The target was a monooxygenase from Hyphomicrobiales, possibly a single domain of that protein. Its site was a largely helical surface of mixed charged and nonpolar residues, and the binder was an antibody Fv made of a heavy chain (HC) and a light chain (LC). Nothing was assayed, and all structures and effects on binding were predicted by a model.

Target sequence: MIAEMVMFQLPAGMSRDDVLAAAYDTVPGWQANGDLLRKHYLLDEDNRTYGFYLWRSREAAERAHGSEFRQRVRERFGCEPSISYYDALLVLDNLNGEVSEDLGGPVSAP

Starting design: VH: EVQLVQSGAEVKKPGESLKISCKASGYDFTDVWIGWVRQMPGKGLEWMGIILVQFDVTRYSPSFQGQVTISADKSISTAYLQWSSLKASDTAMYYCARRLSEESYFKYWGQGTLVTVSS VL: DIQMTQSPSSLSASVGDRVTITCQASQDVVKFLNWYQQKPGKAPKLLIYDASSLQTGVPSRFSGSGSGTDFTLTISSLQPEDIATYYCQQALLLFLLTFGQGTKVEIK

This is the structural model for those sequences.
């Protein structure tokens, strides 16, 4: 499993509620992606948006966030997204009382 | 085929409530934004607000915040625009329009609902 | 709020004339500007999206150009059926939308 952090700058005029509405606008597309296991939508006080993703594989993440995605971010927001990858070792979910290690192994491309 | 069919013309008095409707057909109503646009007699188009039906998420133009209520009933593929107390200045044509997720434009429009508010 | 100013407010032209309508945004909207046509008694119809992309079924005599704050709708050869009011609309934030005041086009 692969964790991915995607960050980019949103326009300064967007309120928290505007950003939340924009996040909801993306949800149907992500729901259709069978390789995406989890996404957290995050916002800081400088209107930087972060997507924290848990993927089945790095290849799935790179297909979703390739050159076409980077072009859309440049066109919409005038910035380059920052993307980082991590080996996702363990998920602790206190709300549901679960601890999961099936998130631990990225699959390298053949 | 994608269609938006609005409720019929309304003649009302100041202070009355009103709920007009926009019924969708030919697509999945839950994956779309339904927007509302006012056109006062002889005037241009004014953006009122929008709803993402799947999640009941609404955003209003600052000019219309607190003035109207936008809602939807996904079980009957219908969006609503509602006033709790009409004013004569609410006399206008009202359009609904649809866009898909992550699109910036409205391809499909309802036929309009004329609302007349007079003593 | 992003203000949209169209010019001219109205125009009258002959069949076959080249018609140009401009739209100016009060701040940078990148390419996220749409054009709509509204014929008398009808709902608006999408013509151009994202500054220059022609909507399916719209005649090729319509074109859009511009970016940032200045945008243009062009009708290369005006036809009788093009009598309408034309609106620009910024869509930078996807749900905080504003229309221009409209440009009425007539045949003389």
């Amino acid at each position: 499993m692969i964790a991915e952090m995607v960050m980019f700058q949103l326009p300064a005029g967007m309120s928290r509620d505007d950003v939340l509405a924009a996040a909801y606008d993306t949800v149907p597309g992500w729901q259709a992606n069978g390789d995406l296991l989890r996404k957290h939508y995050l916002l800081d006080e400088d209107n930087r948006t972060y997507g924290f993703y848990l993927w089945r594989s790095r290849e799935a993440a790179e297909r979703a966030h390739g050159s076409e995605f980077r072009q859309r971010v440049r066109e919409r927001f005038g910035c380059e997204p920052s993307i980082s990858y991590y080996d996702a070792l363990l998920v602790l979910d206190n709300l549901n009382g679960e601890v999961s290690e099936d998130l631990g192994g990225p699959v390298s491309a053949p | 085929e994608v269609q938006l069919v609005q409720s019929g013309a309304e003649v009302k008095k100041p202070g009355e409530s009103l709920k007009i409707s926009c019924k969708a057909s030919g697509y999945d109503f839950t994956d779309v934004w339904i927007g509302w646009v006012r056109q006062m007699p002889g005037k241009g188009l004014e953006w009122m607000g929008i709803i993402l039906v799947q999640f009941d998420v609404t955003r209003y133009s600052p000019s219309f915040q607190g003035q109207v209520t936008i809602s939807a009933d996904k079980s009957i593929s219908t969006a609503y625009l509602q006033w709790s107390s009409l004013k004569a200045s609410d006399t206008a044509m009202y359009y609904c329009a649809r866009r898909l997720s992550e699109e910036s434009y409205f391809k499909y429009w309802g036929q309009g609902t004329l609302v007349t508010v007079s003593s | 709020d992003i203000q949209m100013t169209q010019s001219p407010s109205s125009l009258s032209a002959s069949v076959g004339d080249r018609v140009t309508i401009t739209c100016q945004a009060s701040q940078d909207v990148v390419k996220f500007l749409n054009w709509y046509q509204q014929k008398p008694g009808k709902a608006p119809k999408l013509l151009i999206y994202d500054a220059s992309s022609l909507q399916t079924g719209v005649p090729s005599r319509f074109s859009g150009s511009g970016s940032g704050t200045d945008f243009t709708l062009t009708i290369s050869s005006l036809q009788p059926e093009d009598i309408a009011t034309y609106y620009c609309q910024q869509a930078l934030l996807l749900f905080l939308l504003t229309f221009g005041q409209g440009t009425k086009v007539e045949i003389k």

Numbering is sequential along each chain and follows no antibody scheme. Binder residues carry HC or LC, and unprefixed residues belong to the target.

One helical stretch of the site presented the acidic Asp17, Asp18 and Asp25 alongside Ala21, Ala22, Tyr24 and Pro28. Another presented Glu75, Arg76 and Phe77, and a loop supplied Pro11 and Met14. In the starting complex, the HC lay along the first stretch, with salt bridges from HC Arg59 to Asp18 and from HC Arg99 to Asp25. The LC reached Glu75, Arg76, the alanines and the loop. Each trial was built on, and compared with, the best design so far, here called the working design.

In trial 1, HC Arg59Lys + LC Ala91Val + LC Phe95Ile was predicted to make the Fv neither a tighter nor a looser binder than the start. HC Lys59 kept the salt bridge to Asp18 but lost the arginine's packing. LC Val91 preserved a backbone hydrogen bond to Arg76, and LC Ile95 lay against Asp18 and Ala21, where the phenylalanine had covered Ala21 and Ala22. The mutations were not kept.

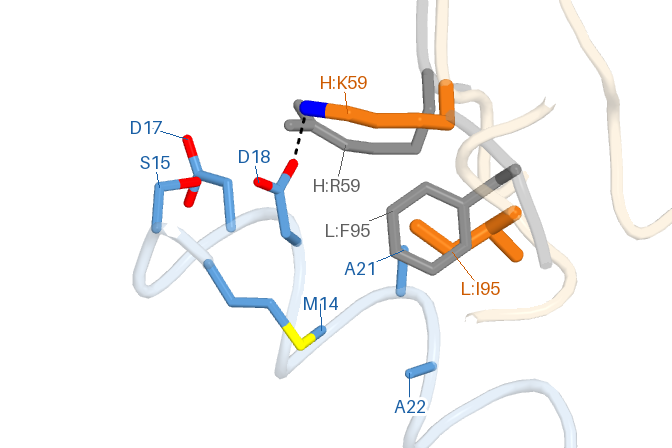
LC Phe95Ile and HC Arg59Lys near Asp17, Asp18, Ala21 and Ala22, with old side chains in gray, new ones in orange and target residues in blue. Here and below, any dashes link polar atoms that lie close in one sampled model; only those that persist from model to model count as bonds in the text.

In trial 2, the modelled complex with the HC Trp33Asp + HC Phe55Ile + HC Glu102Tyr variant was far less tight than that of the working design. Previously, HC Trp33 and the backbone of HC Glu102 had hydrogen-bonded to Asp25, while HC Phe55 rested on Tyr24 and Val27. The variant could not be placed reliably, so its contacts were unknown. A carboxylate introduced beside Asp25 may have been repelled, but that mutation was not tested alone.

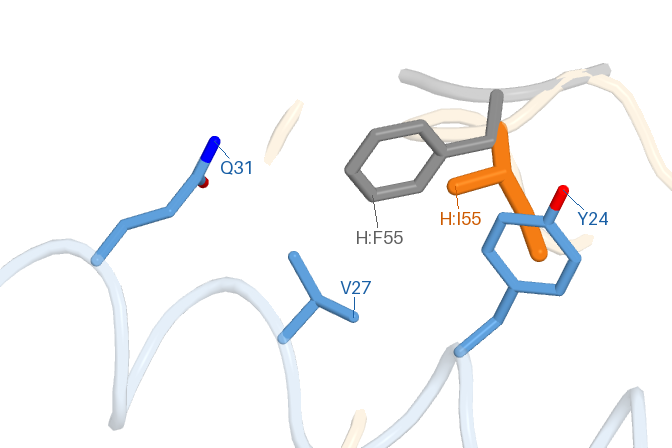
HC Phe55Ile near Tyr24, Val27 and Gln31, with the variant laid onto the earlier pose.

It seemed from the prediction in trial 3 that HC Arg59Leu + LC Phe32Val + LC Leu94Lys was unfavorable to binding. HC Leu59 retained the packing on Asp17, Asp18 and Ala21 but could form no salt bridge. LC Val32 still touched Arg76 but no longer Glu75. LC Lys94 paired with Asp25 while bringing a positive charge close to Arg76, which may have offset that gain.

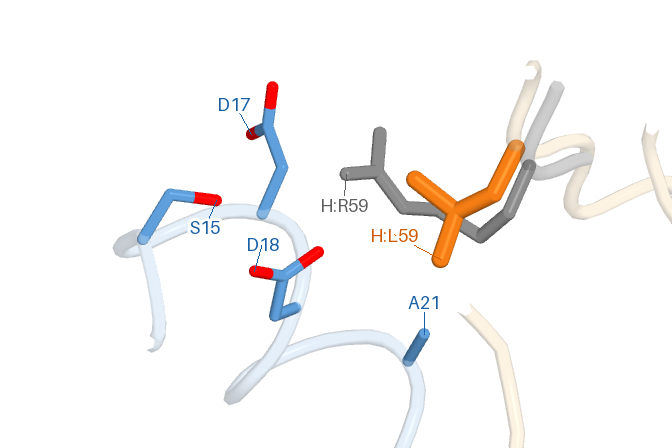
HC Arg59Leu beside Asp17, Asp18 and Ala21.

Computationally, the binder carrying LC Leu93Met in trial 4 bound comparably to the working design and was not adopted. Methionine kept the leucine's contact with Met14 and gave up Pro11, suggesting that the proline contact contributed little.

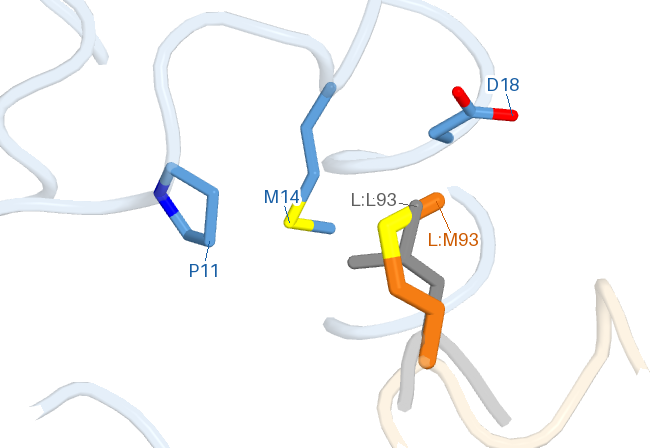
LC Leu93Met near Pro11, Met14 and Asp18.

In trial 5, HC Ser104Asp + LC Leu93Phe + LC Leu94Phe raised predicted binding. Where HC Ser104 had only grazed Arg76, the aspartate formed a salt bridge with it. LC Phe93 spanned Met14 and Phe77, and LC Phe94 exchanged the leucine's contact with Arg76 for Ala21, Ala22 and Asp25. Alanines leave room on a helix for a broad ring, so both shape and charge pairing plausibly helped, although their shares could not be separated. This variant became the working design.

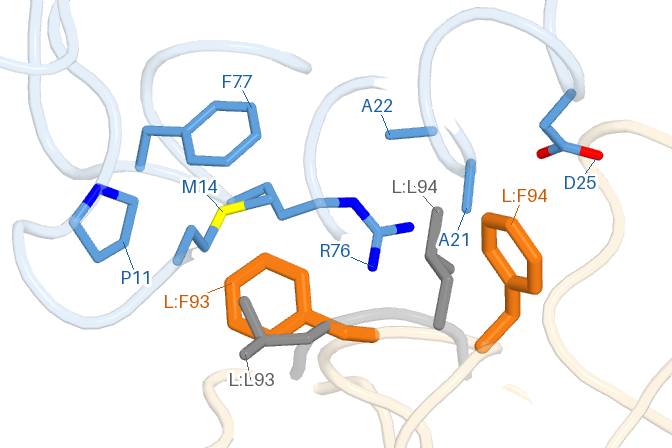
LC Leu93Phe and LC Leu94Phe among Met14, Ala21, Ala22, Asp25, Arg76 and Phe77.

In trial 6, HC Ser101Leu + LC Phe95Leu likely made the Fv a looser binder, according to the model. HC Leu101 still lay against Asp25 and Pro28 but lacked the serine's hydrogen bond to the Asp25 backbone. LC Leu95 touched Ala21 in place of Met14 and Asp18. Loss of either the hydroxyl or the ring could have been responsible.

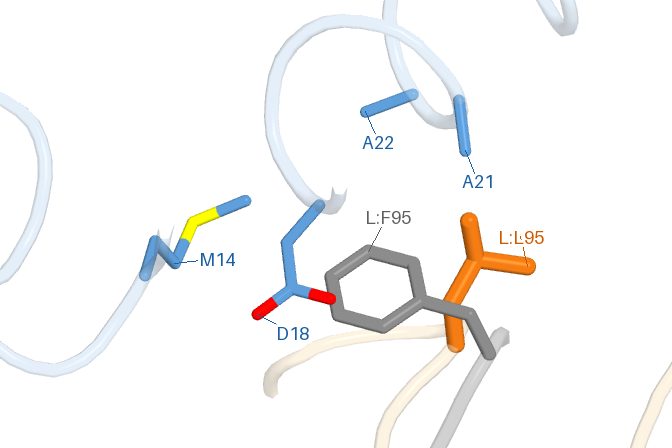
LC Phe95Leu near Met14, Asp18, Ala21 and Ala22.

In trial 7, the complex with the HC Asp31Glu + HC Arg59Thr + HC Asp104Pro variant was predicted to be much less tight. HC Glu31 lost the contact with Pro28, while HC Thr59 and HC Pro104 only brushed Ala21 and Arg76, respectively. The salt bridges to Asp18 and Arg76 thus disappeared together, a plausible reason for so large a decline.

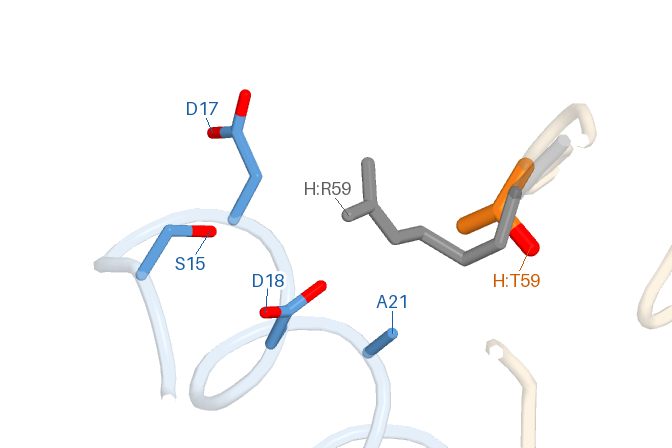
HC Arg59Thr beside Asp17, Asp18 and Ala21.

In trial 8, HC Val53Leu appeared favorable to computed binding when placed in the working design, and it was carried forward. Neither valine nor leucine made a steady contact with the target, so direct contacts did not explain the result. Elsewhere, HC Trp33 gained packing on Ala21 and LC Ala91 regained a backbone hydrogen bond to Arg76, which may reflect an indirect adjustment of the binding loops.

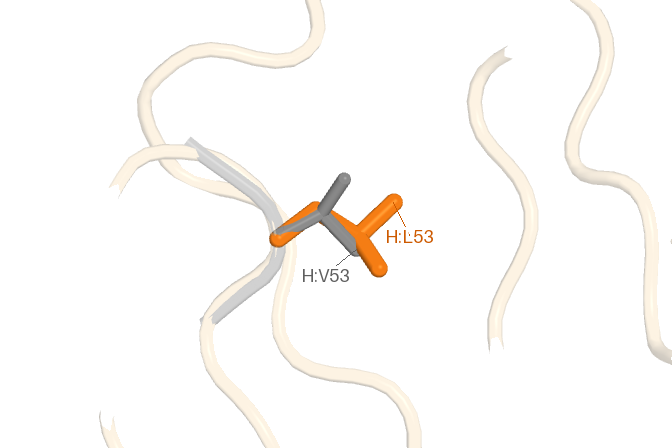
HC Val53Leu, with no target residue close enough to be drawn.

Computationally, the binder carrying HC Trp33Gln + HC Asp104Tyr + LC Phe32Gln in trial 9 bound less well than the working design. HC Gln33 kept a hydrogen bond to Asp25 without the indole's packing on Ala21 and Asp25. HC Tyr104 leaned on Arg76 where the aspartate had paired with its charge. LC Gln32 added hydrogen bonds to Arg76 and the Glu75 backbone, but these apparently did not compensate.

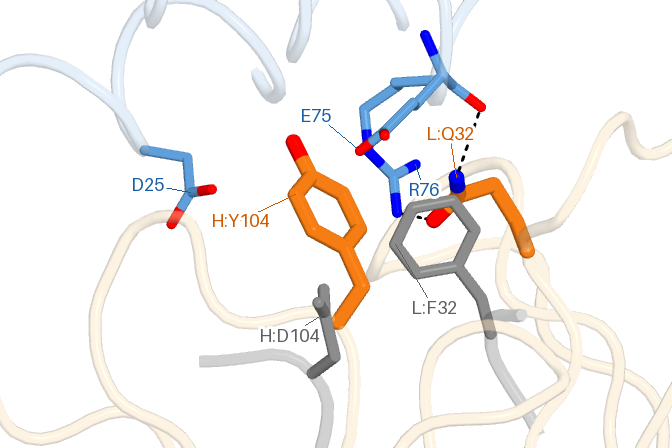
LC Phe32Gln and HC Asp104Tyr near Asp25, Glu75 and Arg76.

In trial 10, LC Phe95Trp kept predicted binding steady. Tryptophan retained the contacts with Met14 and Asp18, reached Ala22 and hydrogen-bonded to Asp18. An exposed carboxylate is already well served by water, which may be why the new bond brought no clear benefit. The phenylalanine stayed.

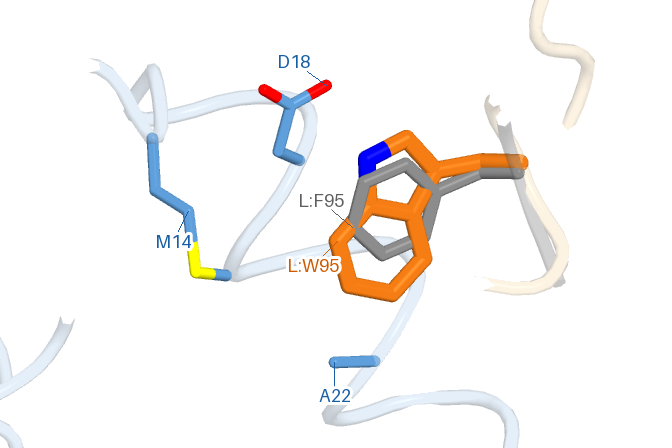
LC Phe95Trp beside Met14, Asp18 and Ala22.

In trial 11, HC Asp56Ser + LC Phe32Tyr was predicted to make the Fv a tighter binder, and both mutations entered the working design. LC Tyr32 preserved the ring's packing on Glu75 and Arg76 and added a hydrogen bond to Glu75, although LC Lys31 lost its salt bridge to that residue. HC position 56 had no lasting target contact before or after, but removing a negative charge may have eased the approach to an acidic surface. The trial did not separate these effects.

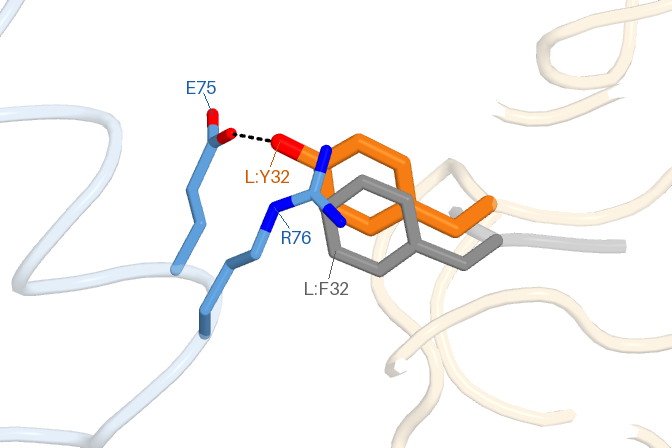
LC Phe32Tyr beside Glu75 and Arg76.

In trial 12, the modelled complex with the HC Arg59Gly + LC Val30Leu + LC Phe94Tyr variant held together far less tightly. Glycine removed all the contacts of HC Arg59, which by then included salt bridges to Asp17 and Asp18, and the binder shifted on the target. LC Leu30 touched Phe77 instead of Glu75. LC Tyr94 kept the ring's packing and added hydrogen bonds to Asp25 and, through its backbone, Asp18. Loss of the arginine was the most plausible cause, though not an isolated one.

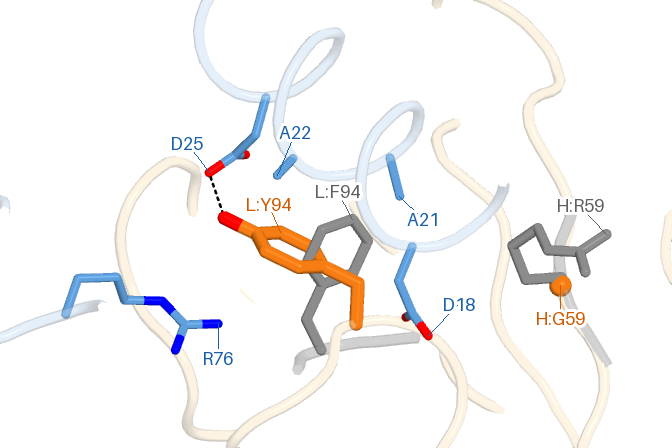
LC Phe94Tyr and HC Arg59Gly near Asp18, Ala21, Ala22 and Asp25, with the old binder laid onto the new pose.

It seemed from the model in trial 13 that LC Phe94Arg was unfavorable to binding. Arginine formed a salt bridge with Asp25, but it surrendered the packing on Ala21, Ala22 and Asp25 and sat close to the like-charged Arg76. This single mutation echoed the lysine of trial 3 and suggested that the position suited a neutral ring better than a cation, despite the nearby acid.

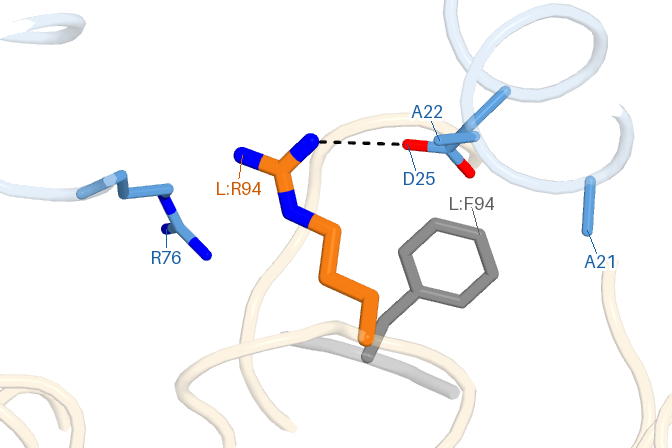
LC Phe94Arg among Ala21, Ala22, Asp25 and Arg76.

Computationally, the binder carrying LC Phe95Thr in trial 14 compared unfavorably with the working design. Threonine replaced the ring's packing on Asp18 with a hydrogen bond, and HC Arg59 also ceased to pack against that residue. A small polar side chain apparently could not substitute for the lost nonpolar bulk.

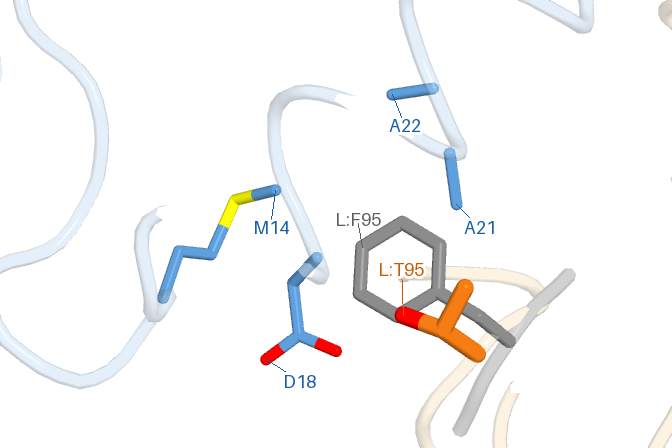
LC Phe95Thr near Met14, Asp18, Ala21 and Ala22.

In trial 15, HC Arg99Lys + LC Val30Ser + LC Tyr32Phe left predicted binding about the same and was not retained. HC Lys99 maintained the salt bridge to Asp25. LC Phe32 lost the hydrogen bond to Glu75, but LC Ser30 traded packing on that residue for a hydrogen bond to its backbone, and LC Lys31 recovered its salt bridge. The changes around Glu75 may have balanced one another.

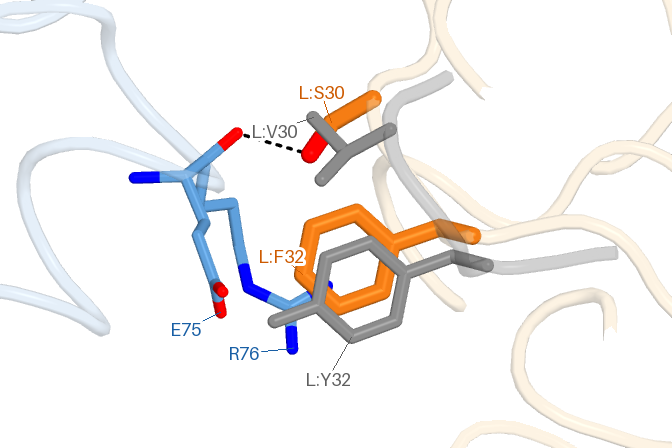
LC Tyr32Phe and LC Val30Ser beside Glu75 and Arg76.

In trial 16, HC Glu102Tyr + LC Leu92Gln was predicted to make the Fv a looser binder. Both positions kept their backbone hydrogen bonds, to Asp25 and Arg76 respectively, and HC Tyr102 added packing on Thr26, so the local contacts offered no explanation. The cost may have lain elsewhere, as packing was lost between HC Arg59 and Asp18, HC Ser101 and Pro28, and LC Val30 and Glu75.

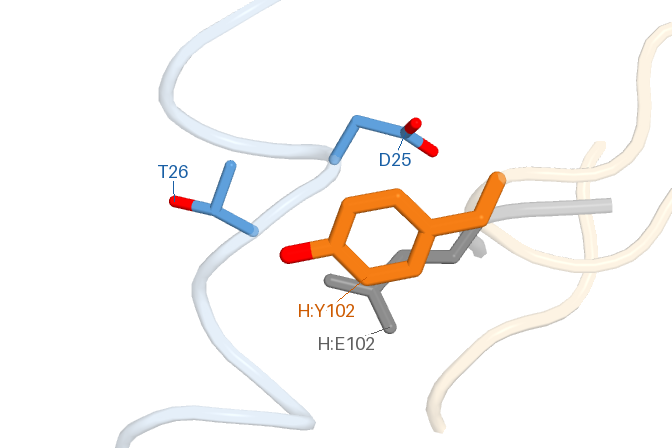
HC Glu102Tyr beside Asp25 and Thr26.

The best design overall was therefore that of trial 11, which carried HC Val53Leu + HC Asp56Ser + HC Ser104Asp + LC Phe32Tyr + LC Leu93Phe + LC Leu94Phe. It was predicted to bind far better than the start, and its interface was modelled with confidence.

Final design: VH: EVQLVQSGAEVKKPGESLKISCKASGYDFTDVWIGWVRQMPGKGLEWMGIILLQFSVTRYSPSFQGQVTISADKSISTAYLQWSSLKASDTAMYYCARRLSEEDYFKYWGQGTLVTVSS VL: DIQMTQSPSSLSASVGDRVTITCQASQDVVKYLNWYQQKPGKAPKLLIYDASSLQTGVPSRFSGSGSGTDFTLTISSLQPEDIATYYCQQALFFFLLTFGQGTKVEIK

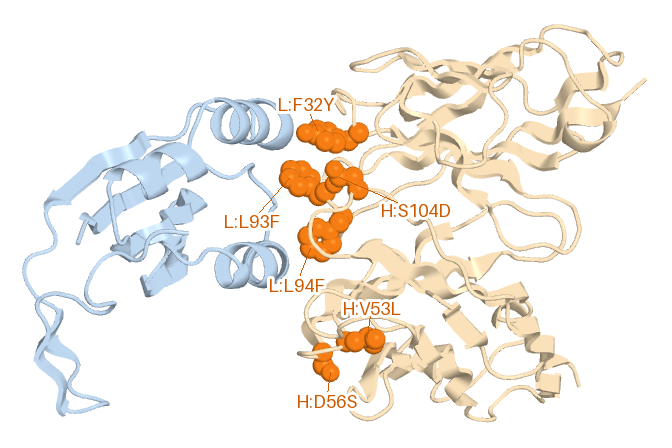
The final complex, with the target in pale blue, the binder in pale orange and side chains that differ from the start as orange spheres.

Taken together, the predictions favored a binder that matched the target's charges locally: cations at HC 59 facing Asp17 and Asp18 and at HC 99 facing Asp25, and aspartate at HC 104 facing Arg76. Lysine was tolerated at either cationic position within combined mutations. Around these pairs, they favored aromatic packing, with HC Trp33 and LC Phe94 over Ala21 and Asp25, LC Phe93 against Met14 and Phe77, and tyrosine or phenylalanine at LC 32 against Glu75 and Arg76. LC 95 accepted phenylalanine or tryptophan, and isoleucine in an early combination. The favored design also kept the hydrogen bond from HC Ser101 to Asp25 and had leucine at HC 53, outside the contact surface.

The predictions argued against a cation at LC 94 near Arg76 and a small polar residue at LC 95. Every variant that removed the charge at HC 59 or HC 104, or replaced HC Trp33, also fared worse, though always alongside other mutations. At this site, a new hydrogen bond or salt bridge was generally not predicted to repay the loss of a well-placed aromatic ring.